The target is a helix-turn-helix domain-containing protein from Brevundimonas sp.

Target sequence: MHFRPAANDVLVAEDLAFVQWFGVSAGRARVLSMLWRAQGEIVSASCFGLSRRSVYVYVSELRMALDPGAIHTRSKSGYALTQSGLDECRAALGAMHRWWSSEAAESRSLAA

Starting antibody Fv (chains H: and L:, each numbered sequentially; target residues carry no prefix): VH: QVQLQQSGAELVRPGTSVKISCKASGYTPPKFRIGWVKQRPGHGLEWIGDINLGGGYTNYNEKFKGKATLTADTSSSTAYMQLSSLTSEDSAVYFCATYYLGNQYWGQGTTLTVSS VL: DIQMTQSSSSFSVSLGDRTTITCKASEDIEFALAWFQQKPGNAPRLLISGADDLHTGVPSRFSGSGSGKDYTLSITSLQTEDVATYYCQQYGVYYKTFGGGTKLEIK

Predicted complex (target, then binder):
């Protein structure tokens, strides 16, 4: 099953979490979010809305930021998160959610 | 601006251990992965492993398992590499490095000399 | 393990000349290749990632190319500040492997 990304280019909460957690740019975070939403299924290189060369570059840079082995090339034109990559992204999203919830609670306390 | 500051040069005897530090500053993300690289004259660069400052999760080059131990102190944003059972082959410059927001940042290097 | 081979350990080149440095991987690394410049006494400096993506602040006379197992770094008009050792590195798998390095010297 191939993941089909949303047409909207607006940065979503997942993209922001990946930017903040991994220290990657928004474009790289968007590619990572698409891989995450596919939940380990292959995402064809054409699905990212980028040139094939740009996809190669973005994936290469994600491999520098994430733990080694997080992204598997399943065919010449497709990519998937491995189980370790899924675990890493899940941890990132959970941790960022806890951070944002903690900041929201702290802000309400200070405003009260 | 991310900066990586390494501990100073070490001169040690064979069979001992040494601990090299790499202090990170100017970053904000909870996950901040520090890699370690060895450089000997005539042997180029070798990746040793890396560690996440936020959680202590480590990943090693198989060649360095048993030789290098990576640890971190989250409160001080400092990564450590301990090298054990030192021999003359461990004499090298050791670098820490990280990738952050599209850039690479390297420490200044730590020279280790193992001499009797 | 993926081995990275730089076939020349050194080149002697003239200022203003065009030169190329080659790097061969033992397995297909799918553009997961970086080039580093290192001058004596300094840490390596990232020039290129993704085989051909020039890093910010790197002069445009540097370029990268290649695919599969075979990659090339080119310098189109050698300057004095380009005298250095150049390393390739693969990062397509969980471990990283560097080439042996190629030293550029002035004739």
């Amino acid at each position: 099953m191939h993941f089909r990304p949303a047409a909207n280019d607006v940065l979503v909460a997942e993209d922001l979490a990946f930017v903040q957690w991994f220290g990657v740019s928004a474009g790289r975070a968007r590619v990572l979010s698409m891989l995450w939403r596919a939940q380990g299924e292959i995402v064809s290189a054409s699905c990212f809305g980028l040139s094939r060369r740009s996809v190669y570059v973005y994936v290469s840079e994600l491999r520098m930021a994430l733990d080694p082995g997080a992204i598997h090339t399943r065919s010449k034109s497709g990519y998937a998160l491995t189980q370790s990559g899924l675990d890493e992204c899940r941890a990132a999203l959970g941790a960022m959610h806890r951070w944002w919830s903690s900041e929201a609670a702290e802000s309400r306390s200070l405003a009260a | 601006q991310v900066q990586l500051q390494q501990s100073g040069a070490e001169l040690v005897r064979p069979g001992t251990s040494v601990k090299i530090s790499c202090k990170a500053s100017g970053y904000t993300p909870p996950k901040f992965r520090i890699g370690w690289v060895k450089q000997r004259p005539g042997h180029g660069l070798e990746w040793i492993g890396d560690i996440n400052l936020g959680g202590g999760y480590t990943n090693y080059n198989e060649k360095f398992k048993g030789k290098a131990t990576l640890t971190a102190d989250t409160s001080s944003s400092t990564a450590y590499m301990q090298l054990s059972s030192l021999t003359s082959e461990d004499s090298a410059v050791y670098f820490c490095a990280t990738y952050y927001l599209g850039n690479q940042y390297w420490g200044q290097g730590t020279t280790l000399t193992v001499s009797s | 393990d993926i081995q990275m081979t730089q076939s020349s350990s050194s080149f002697s080149v003239s200022l203003g000349d065009r030169t190329t440095i080659t790097c061969k991987a033992s397995e297909d690394i799918e553009f997961a290749l970086a080039w580093f410049q290192q001058k004596p006494g300094n840490a390596p400096r990232l020039l290129i990632s993704g085989a051909d993506d020039l890093h910010t602040g790197v002069p445009s006379r540097f370029s990268g190319s290649g695919s599969g197992k075979d990659y090339t770094l080119s310098i189109t008009s050698l300057q004095t500040e380009d005298v250095a050792t150049y390393y390739c590195q693969q990062y397509g798998v969980y471990y990283k492997t560097f080439g042996g390095g190629t030293k550029l010297e002035i004739k």

All structures and effects described here are predictions, with no binding measurements behind them.

The first step changes Y to S at position H:57, Y to L at H:100, F to Y at L:31 and D to E at L:52. The predicted gain is large, and this design becomes the parent. L:Y31 in CDR-L1 reaches R53 as well as Y56, L:E52 preserves the salt bridge to R53, and L:D53 adds another. H:L100 still rests against G23, while the small H:S57 only grazes D67. Fuller engagement of the positive R53 may explain the gain.

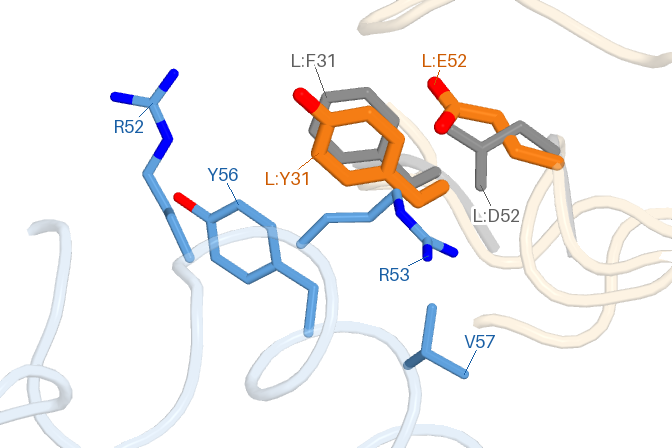
F to Y at L:31 and D to E at L:52 near R53 and Y56, with old side chains gray, new ones orange and target residues blue. In every panel, a dashed line is a polar contact in that particular model; some don't hold up in repeat predictions, and the text doesn't count them.

Next come P to F at position H:30, L to E at H:100, S to E at L:49 and G to T at L:50. Computed binding goes down sharply, and the parent stays. The variant cannot be placed reliably. In the parent, H:P30 touches W21, H:L100 touches G23, the L:G50 backbone bonds to R53, and framework residue L:S49 lies near E61, where another acid could be repelled.

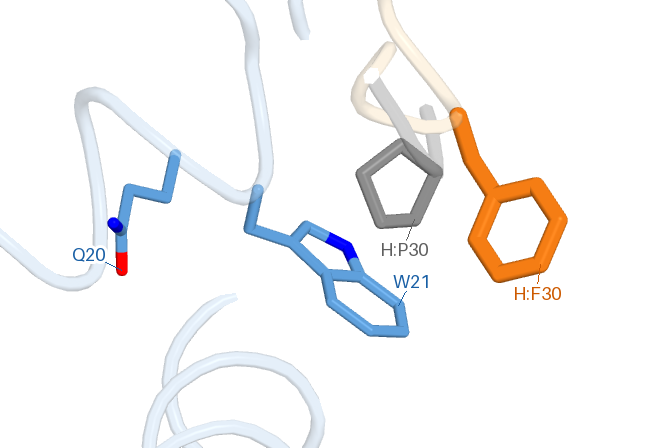
P to F at H:30, with Q20 and W21.

Two CDR-H1 edits, T to P at position H:28 and K to S at H:31, are computed to be favorable and are kept. H:S31 retains the lysine's contacts with W21 and F22 but gives up its salt bridges to D67 and E88, while H:N52 gains a hydrogen bond to D67. Position H:28 makes no lasting contact either way. The contacts do not readily explain the gain.

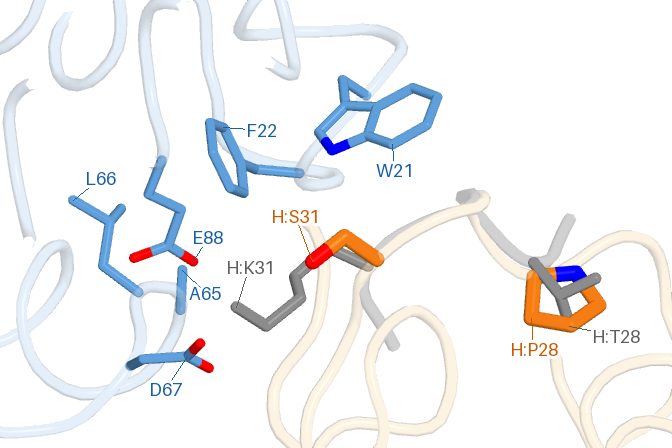
K to S at H:31 and T to P at H:28, with W21, F22, D67 and E88.

Changing R to Y at position H:33 and Y to T at L:31 gives a large predicted loss, so neither is kept. The binding mode becomes uncertain. Tyrosine cannot supply the charge that pairs H:R33 with D67, and threonine is probably too short to cover R53 and Y56.

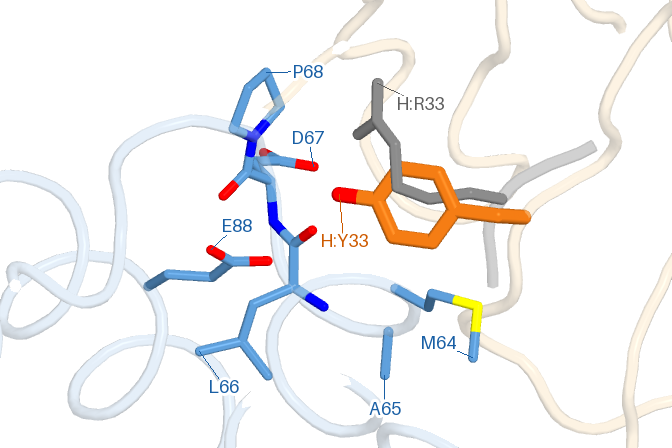
R to Y at H:33, overlaid on the parent's pose near D67.

The following step combines L to Q at position H:101, G to D at H:102 and E to Y at L:30. It is predicted to strengthen binding and supplies the new parent. In CDR-H3, H:Q101 keeps the backbone bond to G23 and adds a hydrogen bond to the V24 backbone. H:D102 bonds to S25 and pairs with R28, where glycine offered nothing; these links plausibly outweigh its closeness to the acidic E61. L:Y30 lies against Y56, as the glutamate did.

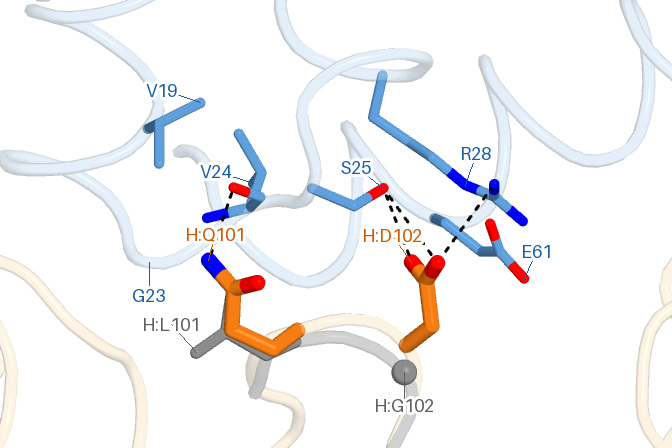
L to Q at H:101 and G to D at H:102, with G23, V24, S25, R28 and E61.

With Q to L at position H:101 and Y to S at L:94, computed binding is essentially unchanged, and the parent stands. H:L101 leaves G23 and V24 for M64, and H:D102 loses its salt bridge. In CDR-L3, serine gives up the tyrosine's contacts with R63 and P68 through I71. The contacts do not show why so much can go at so little cost.

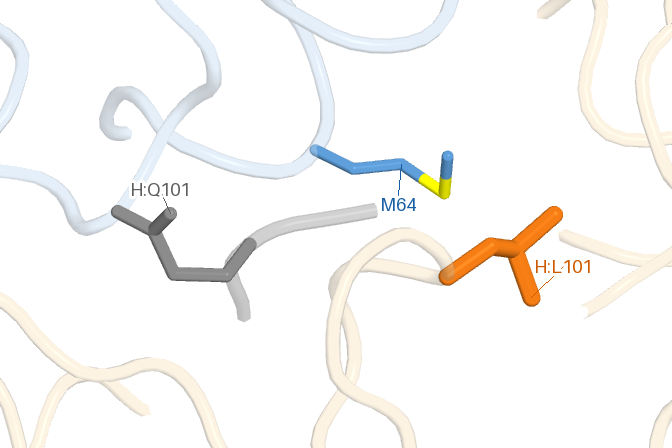
Q to L at H:101, with M64.

P to F at position H:29, G to Y at H:54 and Q to W at H:104 together bring a predicted gain and carry forward. The proline touched F22 and G23, whereas H:F29 settles among Q20, W21, M96 and W99. H:Y54 in CDR-H2 meets W21 and H:W104 in CDR-H3 meets M64, both from previously idle positions. H:Y27 also bonds to the V19 and Q20 backbone. The rings probably help by burying hydrophobic surface, though their shares cannot be separated.

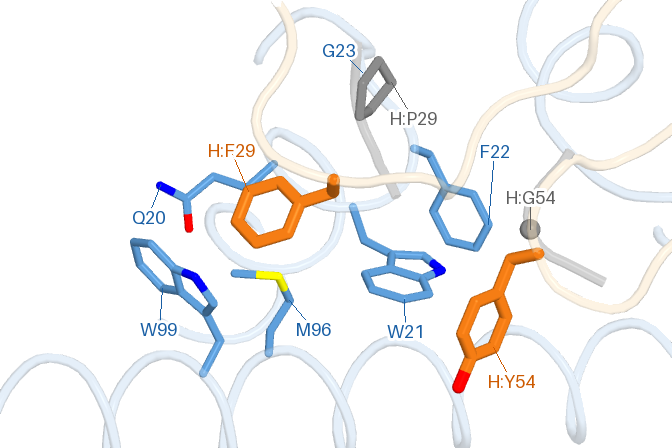
P to F at H:29 and G to Y at H:54, with Q20, W21, M96 and W99.

Y to R at position L:30 with Y to S at L:94 leaves computed binding level, and the edits are not adopted. Arginine maintains the contact with Y56, while serine again lets go of R63 and the P68 loop. The many contacts of L:Y94 seem to be worth less than they look.

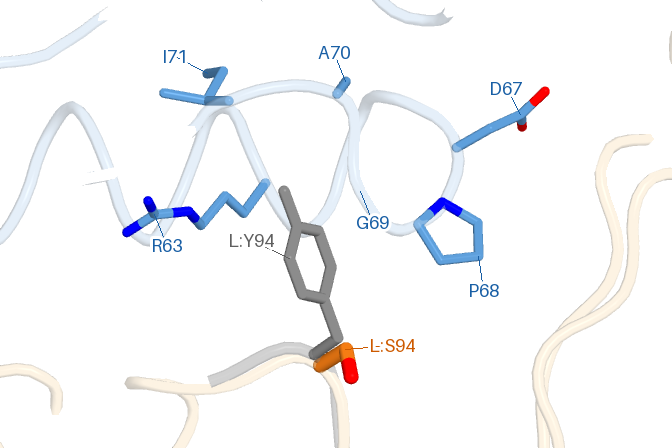
Y to S at L:94, with R63 and P68 through I71.

Another step makes S to D at position H:31, D to S at H:102 and Y to Q at L:94. It is computed to be strongly unfavorable and is discarded. H:D31 still contacts W21, but brings negative charge to a position that once reached D67 and E88. H:S102 loses R28 and hardly reaches S25, and L:Q94 holds only P68 and the R63 backbone. The two charge changes are plausible causes.

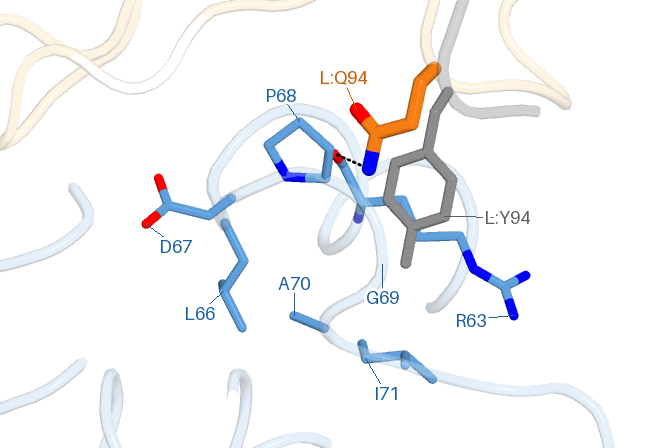
Y to Q at L:94, with R63, P68 and neighboring loop residues.

F to T at position H:29, Q to N at H:101, D to Q at H:102 and Y to P at L:30 are predicted to weaken binding, leaving the parent in place. H:T29 touches W21 and G23 but misses M96 and W99, and H:Q102 reduces the R28 salt bridge to a hydrogen bond. H:N101 and L:P30 preserve their predecessors' contacts, so suspicion falls on the other two edits.

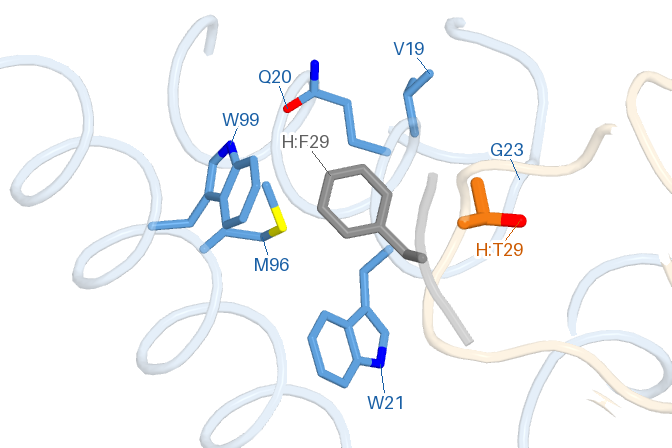
F to T at H:29, with W21, G23, M96 and W99.

Computed binding goes down with D to Y at position L:53 and Y to W at L:94, and both are dropped. In CDR-L2, L:Y53 offers R53 a hydrogen bond instead of a salt bridge, while L:W94 finds no stable contact. Since serine at L:94 also disengages without evident cost, the lost charge is the likelier cause, although the bulk of tryptophan may matter.

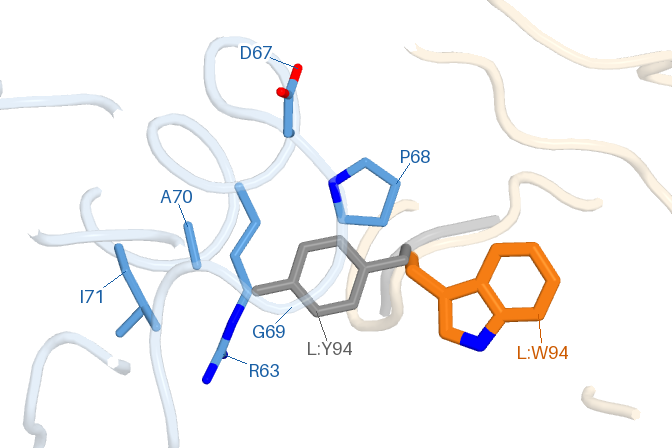
Y to W at L:94, with R63 and P68 through I71.

R to L at position H:33 and D to A at H:102 produce a predicted loss and are set aside. H:L33 only skims M64 through D67, and H:A102 only brushes G23. The salt bridges to D67 and R28 both vanish, which probably accounts for the result.

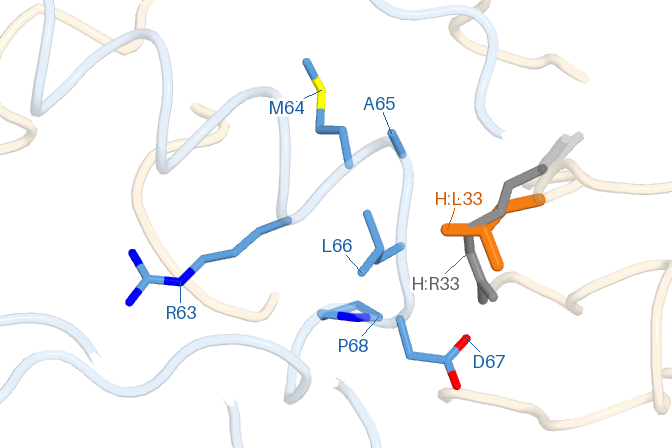
R to L at H:33, with M64 through D67.

Replacing Y with P at position H:27 and Y with W at L:30 is computed to be unfavorable, so the parent holds. Proline in CDR-H1 forfeits the tyrosine's hydrogen bonds to the V19 and Q20 backbone. L:W30 still meets Y56, which points tentatively to the proline.

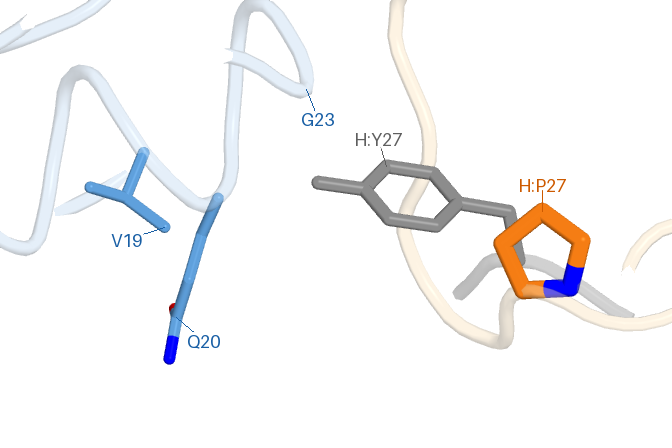
Y to P at H:27, with V19, Q20 and G23.

Y to N at position H:99, Y to D at L:31 and Y to E at L:94 are predicted to weaken binding and go no further. H:N99 in CDR-H3 loses E61 and scarcely reaches M64. L:D31 pairs with R53 but leaves Y56, while L:G50 and L:D53 lose their own links to R53. L:E94 retains only P68 and G69. The new salt bridge apparently cannot make up for what is lost.

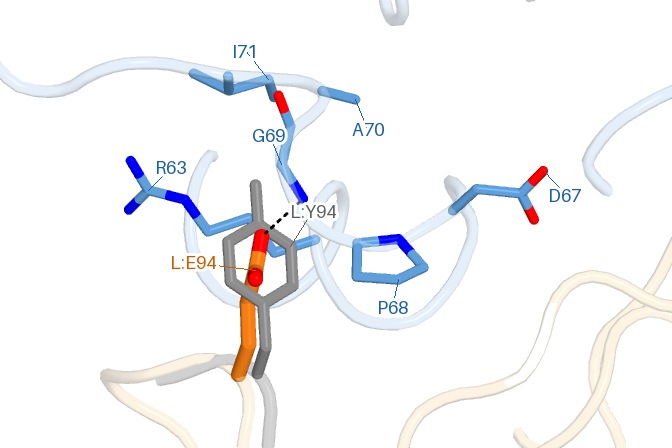
Y to E at L:94, with R63, P68 and G69.

For R to I at position H:33 and N to D at H:59, computed binding goes down, and the parent is retained. H:I33 leans on L66 with no charge to offer D67. H:D59 in CDR-H2 still touches P68, but places an acid near the loop carrying D67, possibly compounding the loss.

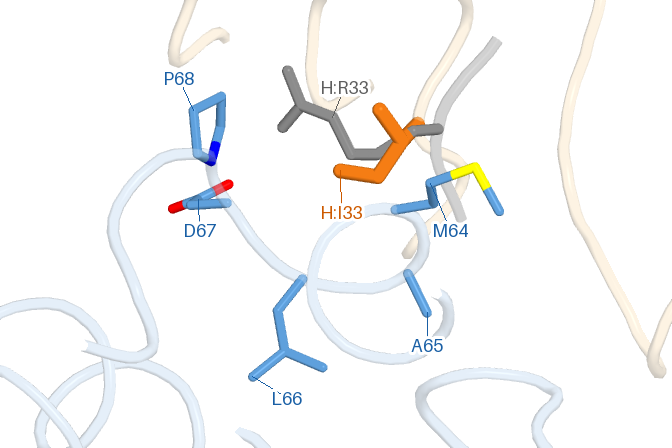
R to I at H:33, with L66, D67 and P68.

S to L at position H:31, L to T at H:100 and Y to Q at L:31 give a large predicted loss and are rejected. No dependable complex emerges. Leucine may crowd W21 where serine bonded to its backbone, threonine may fit G23 less well, and glutamine lacks the ring that covered R53 and Y56.

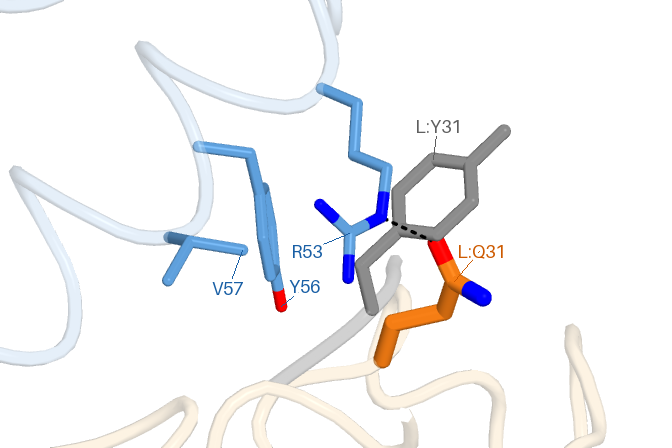
Y to Q at L:31, with R53, Y56 and V57.

The best design is the parent that introduced H:F29, H:Y54 and H:W104. It has a confidently modelled interface and a large predicted gain over the start.

Final sequence: VH: QVQLQQSGAELVRPGTSVKISCKASGYPFPSFRIGWVKQRPGHGLEWIGDINLYGGSTNYNEKFKGKATLTADTSSSTAYMQLSSLTSEDSAVYFCATYLQDNWYWGQGTTLTVSS VL: DIQMTQSSSSFSVSLGDRTTITCKASEDIYYALAWFQQKPGNAPRLLISGAEDLHTGVPSRFSGSGSGKDYTLSITSLQTEDVATYYCQQYGVYYKTFGGGTKLEIK

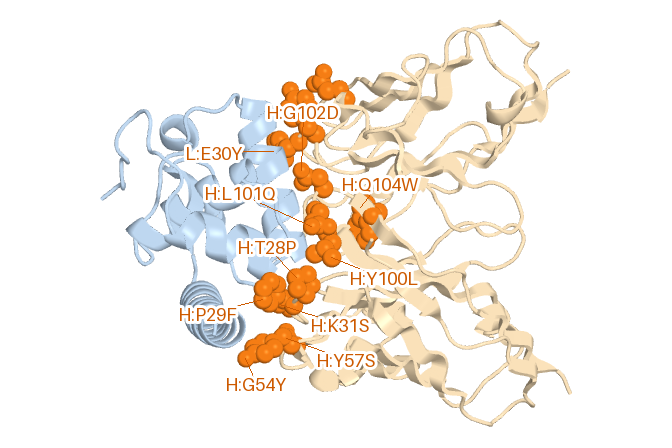
The final complex, with the target pale blue, the binder pale orange and side chains that differ from the start as orange spheres.

For this target, the predictions favor aromatic rings on its hydrophobic patches: H:F29 and H:Y54 around W21, H:Y99 and H:W104 at M64, and L:Y31 across R53 and Y56. They also favor matched charges, with H:R33 facing D67, H:D102 facing R28, and L:E52 and L:D53 facing R53. Backbone hydrogen bonds from H:Y27, the small H:S31 and H:Q101 hold the stretch from V19 to G23. L:30 and L:94 appear more tolerant.

The predictions argue against removing the charge at H:33, H:102 or L:53, losing the ring at H:27, H:29, H:99 or L:31, and putting a bulky or acidic residue at H:31. Every step changes several residues at once, so these preferences remain inferences from combined edits.